Side-chain replacements in a nanobody designed against a DUF721 domain-containing protein

The target, a DUF721 domain-containing protein from unclassified Alphaproteobacteria (possibly just one domain of it): MKNFKKINELFSNITKQIYKRHDNNFLIILDNWKLIVGNHLSNKSFPKKLNKDNTLIVMVDNEYLLDFQYQTENFKKKINALLESNTICKIKY

The starting nanobody: QVQLQESGGGLVMTGGSLRLSCAVSGRTLSLLSVAWFRQAPGKEREFVSGMKLVRGTTYSADSVKDRFTISRDKTKNTVYLQMNSLKPEDTAVYYCAATSLIVTSDVWDVSDFSYWGQGTQVTVSS

Structure prediction before any mutation:
């Protein structure tokens, strides 16, 4: 099924409602996901949650998993620059 | 879609102070950083002071960090540069700039900024 973009949008909206009371960092990441991973990869993924240990869980289309894995350090750098802190220590796919 | 207008420049004596203002209008919600740059005659435009907008963290070039302070008033969509202890070498056209890109390094480069004001002249005399 190739409706990942629509599923991503629906899940993102639900996630925003859950997190608006609890973790501003995750909402900042979610609102800026396209800037973090680029336009192409943002359509193949979505951030799922940010754990208490500062691990970011990201859902990705399996066809693009290696692309995400190769760029993990770049994504962490962009996220931490965006958050203005060294908050994110790990990204899991 | 974003417009920047500087004001507050002028002629001031060495040791004096000026406060520059940058009015930001248009589609401002996507902006992630605002900065002041300056260009002296015959020189390249250089970073002065900047602010990341998510948490308000500020950065300043070493040559001005003890004398210049960037700040903002969210209710007026205005960014300020307070310049104290001015020196003749601070003479320049000062530009306000903004970007919706994530600035990932401590080096604030002109090429990272998409929106620019027209500039305001600051002249420091002895």
């Amino acid at each position: 099924m190739k409706n990942f973009k629509k599923i991503n949008e629906l899940f993102s909206n639900i996630t925003k409602q859950i997190y608006k009371r609890h973790d501003n960092n995750f909402l900042i990441i979610l609102d800026n996901w396209k800037l973090i991973v680029g336009n192409h990869l943002s359509n193949k993924s979505f951030p799922k949650k940010l754990n208490k240990d500062n691990t970011l869980i990201v859902m990705v289309d399996n066809e693009y998993l290696l692309d995400f894995q190769y760029q993990t350090e770049n994504f962490k750098k962009k996220i931490n620059a965006l958050l203005e802190s060294n908050t994110i220590c790990k990204i899991k796919y | 879609q974003v417009q920047l207008q500087e004001s507050g420049g002028g002629l001031v004596m060495t040791g004096g102070s000026l406060r520059l203002s940058c009015a930001v209008s248009g589609r401002t919600l996507s902006l992630l950083s605002v900065a002041w740059f300056r260009q002296a005659p015959g020189k390249e435009r250089e970073f002065v002071s900047g602010m990341k907008l998510v948490r308000g963290t500020t950065y300043s070039a070493d040559s001005v960090k003890d004398r210049f302070t960037i700040s903002r008033d969210k209710t007026k969509n205005t960014v300020y540069l307070q310049m104290n202890s001015l020196k003749p070498e601070d003479t320049a056209v000062y530009y306000c700039a903004a970007t919706s890109l994530i600035v990932t390094s401590d080096v604030w480069d002109v090429s990272d900024f998409s929106y620019w004001g027209q500039g305001t002249q600051v002249t420091v005399s002895s």

The site was mostly helical, with target I28, L35, A81 and L82 offering nonpolar surface near K78, N25 and the loop residue E84. From the binder, L32 in CDR1 lay against L82. In CDR2, V54 touched I28, R55 hydrogen-bonded to N25, and K52, V54, R55 and T57 gathered around E84. In CDR3, I102 met L35, K78, A81 and L82, while T104 met K78 and A81.

Nothing was tested at the bench, so every structure and effect on binding here is a model's prediction. Numbering runs sequentially along each chain, without an antibody scheme, and all replacements were in the binder.

The first step, R55H with T104Y, scored below the starting design. The variant could not be placed with confidence. Histidine lacks the reach of the arginine that met target N25 and E84, and tyrosine might crowd K78 and A81, but neither was tried alone.

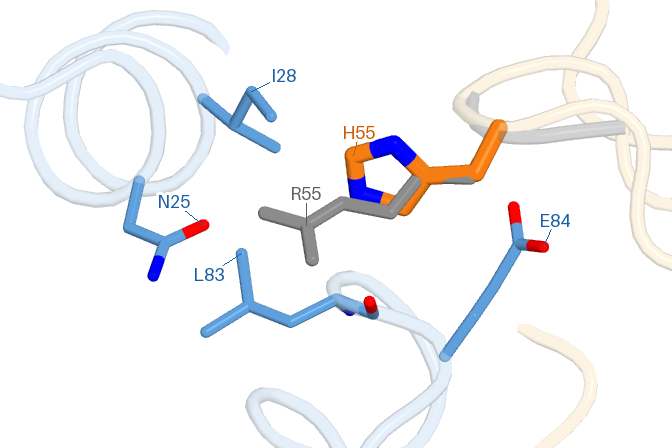
R55H overlaid on the starting pose near target N25, I28, L83 and E84, with old side chains gray, new ones orange and target residues blue. Throughout, dashed lines are the polar contacts of just the one model drawn; some don't hold up in repeat predictions, and the text doesn't count them.

R55N, G56P, S100G and I102L together also scored below the start, leaving no reliable pose. They shortened the side chain reaching target N25, stiffened CDR2 beside E84, and reshaped two CDR3 residues facing L35. Any of these could have been responsible.

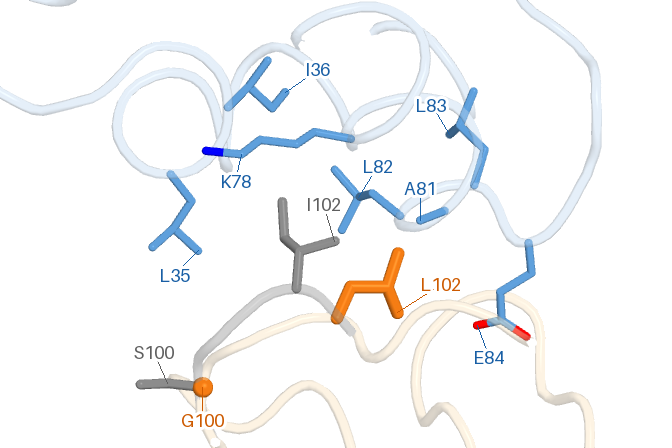
I102L and S100G overlaid on the starting pose, with target L35, I36, K78, A81 and L82.

With L32E, R55S and S100R, the design fell below the start, and its placement was uncertain. Charges arrived where the binder had faced nonpolar target L82 and L35. The loss of R55, common to all three steps so far, was another suspect.

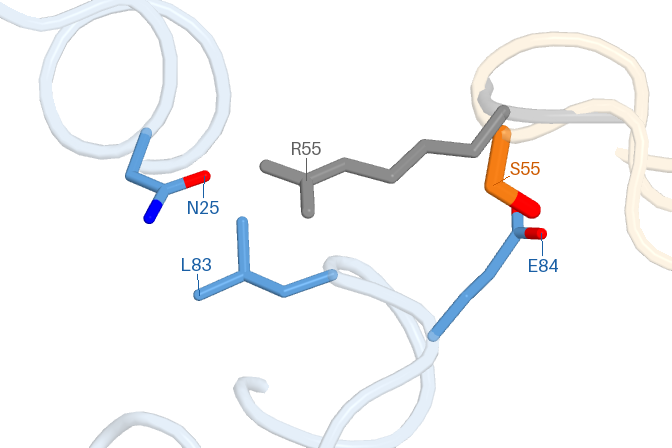
R55S overlaid on the starting pose, with target N25, L83 and E84.

Pairing L32K with V54I scored level with the start and was not kept. Binder K32 retained leucine's contact with target L82, added L35 and hydrogen-bonded to N32, as suits a carbon chain with a polar tip. Binder I54 touched L82 as well as I28 but lost the backbone hydrogen bond to E84. Gains and losses may have cancelled.

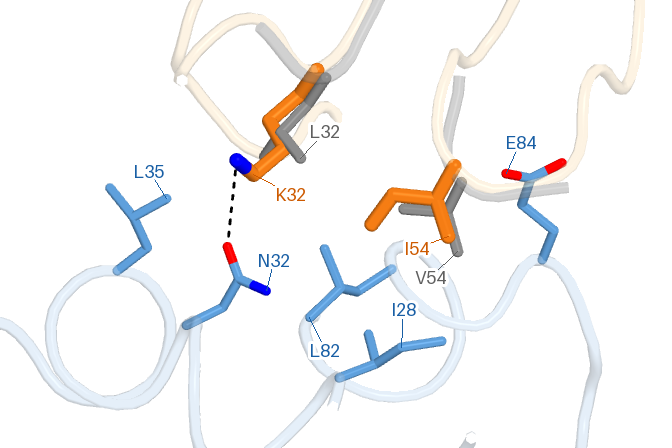
V54I and L32K with target I28, N32, L35, L82 and E84.

Next, L32M, V54K and S100D scored below the start. No dependable pose emerged. Lysine facing target I28 and aspartate near L35 may have been costly, since burying a charge means stripping away its water.

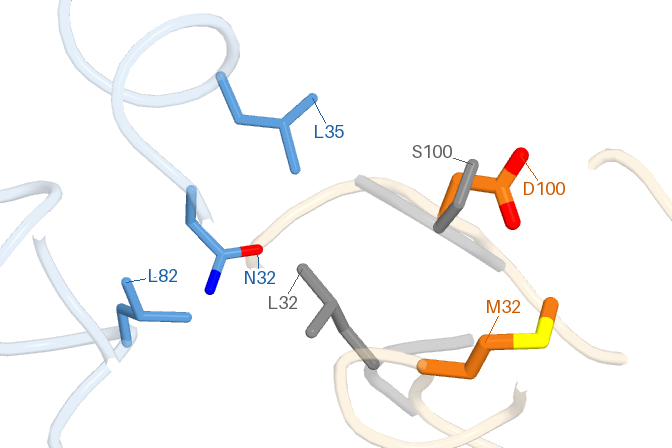
S100D and L32M overlaid on the starting pose, with target N32, L35 and L82.

S30N with V103L scored above the start and became the current lead. Binder N30 now grazed target L35, while L103 only brushed A81, as valine had. Elsewhere, binder L32 gained L35 and Y59 hydrogen-bonded to E84, but V54, R55 and T57 lost their backbone bonds to E84. This mixed exchange did not clearly explain the gain.

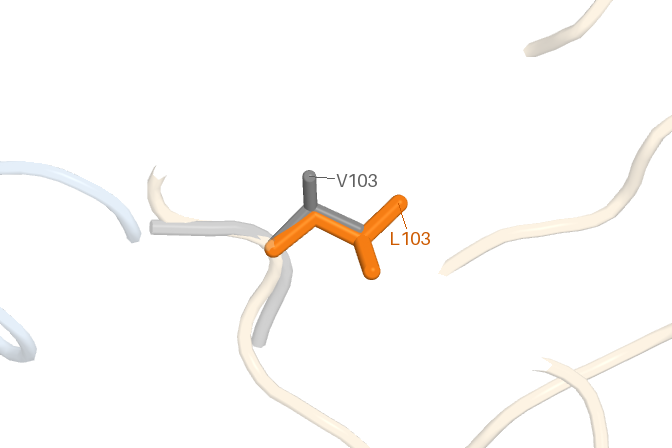
V103L, with no target residue near enough to draw.

On its own, K52R scored above the current lead and was carried forward. Like lysine, the arginine rested against target E84, and its broad, positively charged end plausibly suited that acidic neighbor better. Binder R55 and T57 recovered their backbone bonds to E84, though Y59 lost its bond, and T104 exchanged A81 for K78.

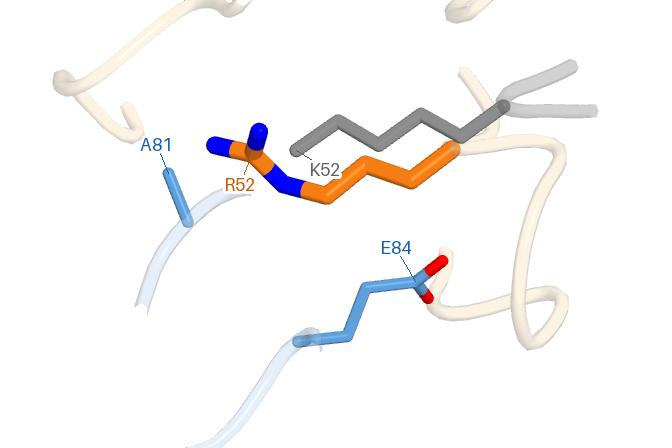
K52R with target A81 and E84.

T104V left the design about even with the current lead, which stood. Threonine had touched target K77 and K78, whereas the similarly shaped valine touched only K78. The hydroxyl apparently contributed little.

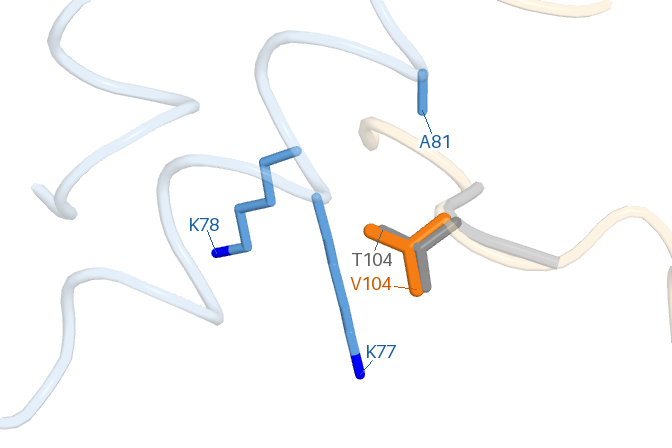
T104V with target K77, K78 and A81.

The combination of L32Q, G56E, I102V and T104V scored far below the current lead and gave no trustworthy pose. It put a polar group by target L82, an acid where glycine's backbone had bonded to acidic E84, and a smaller residue against L35 and I36. These three were likelier causes than T104V, which had been neutral alone.

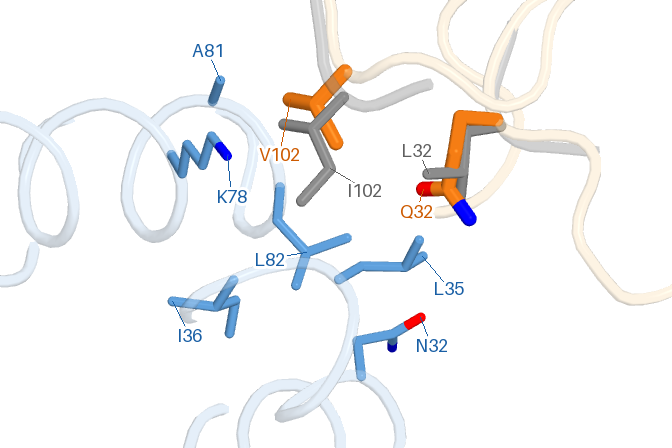
I102V and L32Q overlaid on the lead's pose, with target N32, L35, I36, K78, A81 and L82.

L32H alone dropped the design far below the current lead. Histidine hydrogen-bonded to target N32 and touched L35 but gave up L82. The earlier lysine had made those same new contacts while keeping L82, which suggested that the nonpolar contact mattered more than the hydrogen bond.

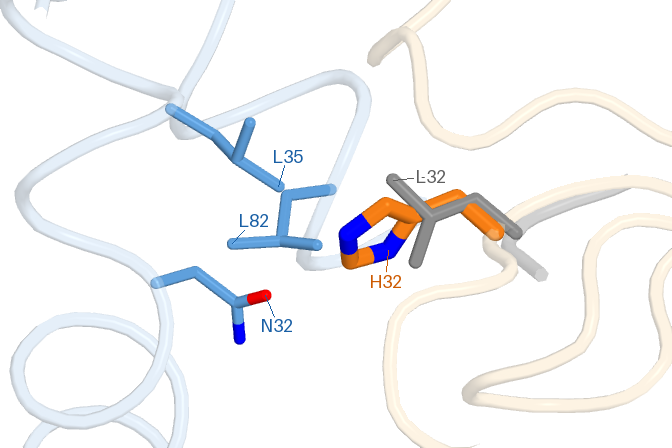
L32H with target N32, L35 and L82.

A step combining T28G, L32V, T58A and V110P scored above the current lead and replaced it. Binder V32 preserved the nonpolar contact with target L82, and the other three positions had no lasting target contact before or after. Binder N30 gained a hydrogen bond to the backbone of target D31, and Y59 regained E84. Meanwhile, R55 left E84 and T57 lost its backbone bond there. No single replacement could take the credit.

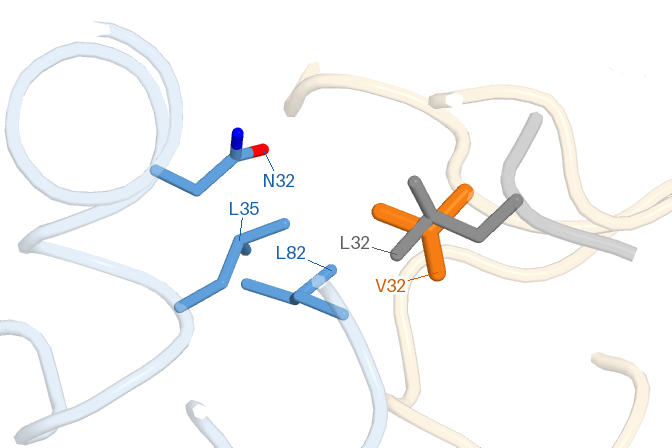
L32V with target N32, L35 and L82.

F113M scored far below the current lead. Neither side chain steadily touched the target, yet the pose shifted: binder V54 and R55 regained backbone bonds to target E84, and Y59 lost its bond. The aromatic ring may have supported CDR3 from within the nanobody.

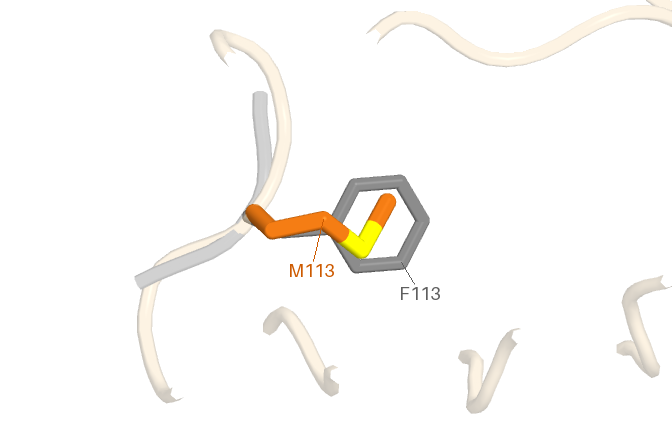
F113M, with the old binder overlaid on the new pose and no target residue near enough to draw.

S105K together with F113M likewise landed far below the current lead. Both positions stayed clear of the target, but binder N30 lost its bond to target D31 and T104 lost K78. Because F113M had been so costly alone, little could be inferred about the lysine.

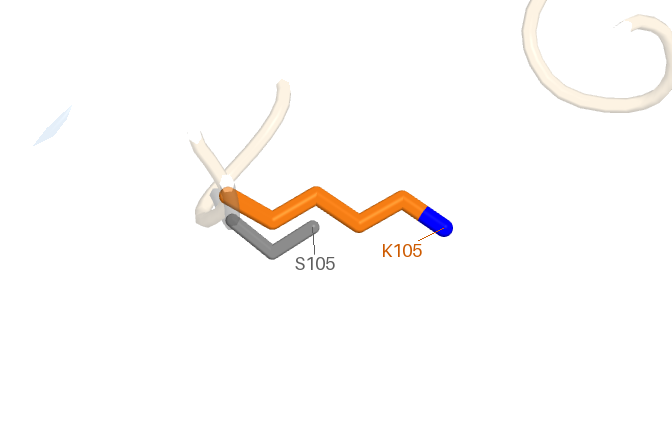
S105K, with no target residue near enough to draw.

After S100V, the design scored below the current lead. Both serine and valine lay against target L35, so the contacts offered no explanation. A branched side chain may have fitted the loop less comfortably.

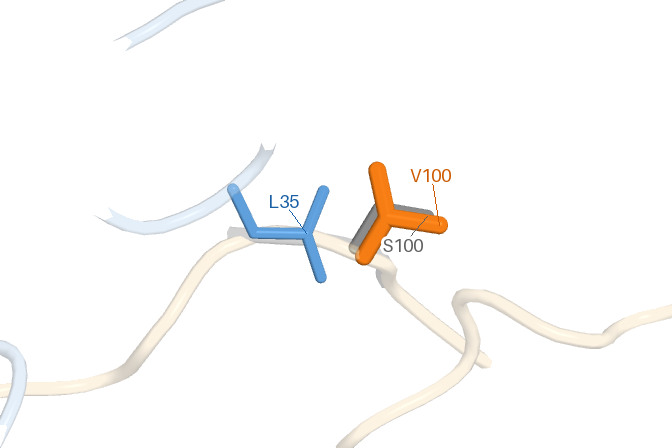
S100V with target L35.

The single replacement I102V scored far below the current lead. Isoleucine had spanned target L35, I36, K78 and L82, while valine, one carbon smaller, reached only K78 and L82. That carbon probably filled an important part of the hydrophobic patch.

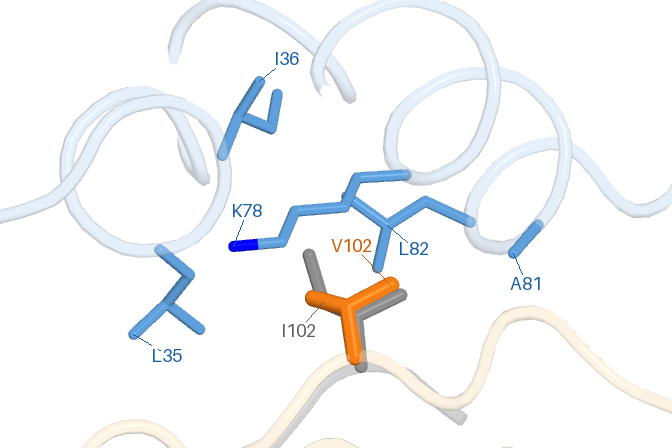
I102V with target L35, I36, K78, A81 and L82.

S33A, T104V and V107T together scored above the current lead and were kept. Binder V104 touched target K77 and K78, just as threonine had, and positions 33 and 107 made no steady target contact either way. The contacts did not account for the gain, although T104V's earlier neutrality hinted at indirect help from the other two.

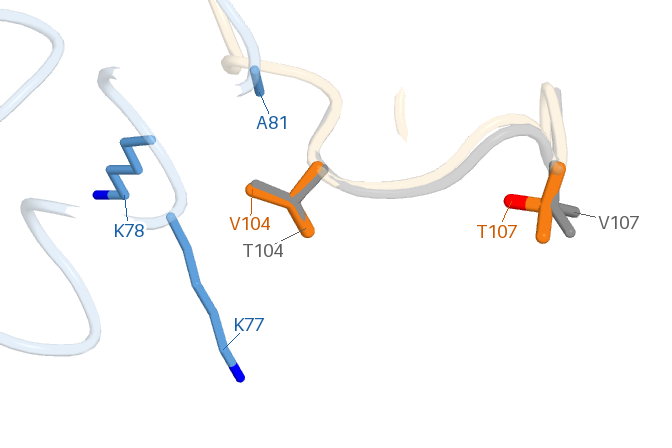
T104V and V107T with target K77, K78 and A81.

This design was the best overall and scored far above the start, with a moderately confident predicted interface. It carried T28G, S30N, L32V, S33A, K52R, T58A, V103L, T104V, V107T and V110P.

The final sequence: QVQLQESGGGLVMTGGSLRLSCAVSGRGLNLVAVAWFRQAPGKEREFVSGMRLVRGTAYSADSVKDRFTISRDKTKNTVYLQMNSLKPEDTAVYYCAATSLILVSDTWDPSDFSYWGQGTQVTVSS

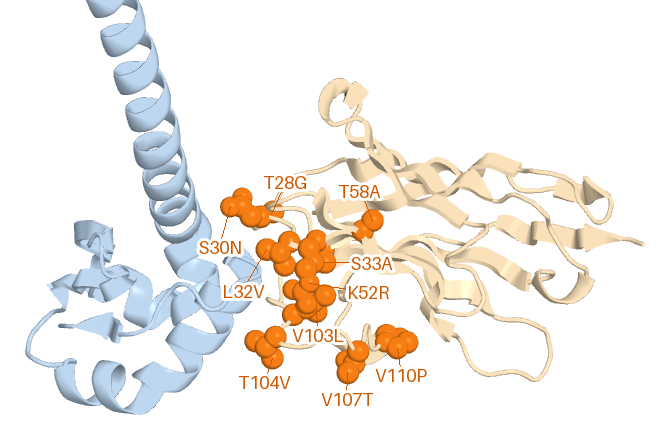
The final complex, with the target pale blue, the binder pale orange and side chains differing from the start as orange spheres.

For this target, the predictions favored nonpolar coverage of the helical patch: isoleucine at binder position 102 against target L35, I36, K78 and L82, valine or leucine at 32 against L82, and V54 against I28. Serine was preferred to valine at 100, beside L35, while threonine or valine served at 104, by K77 and K78. Around target E84, they favored arginine at binder position 52, accompanied by hydrogen bonds from T57 and Y59. Binder R55 bonded to target N25 and the L83 backbone, and N30 to the D31 backbone, though neither was varied alone.

The predictions argued most clearly against shortening I102, putting histidine at 32 and exchanging the noncontacting F113 for methionine. Replacing R55 or adding charges at binder positions 54, 56 and 100 also looked risky, but that evidence came only from combined replacements.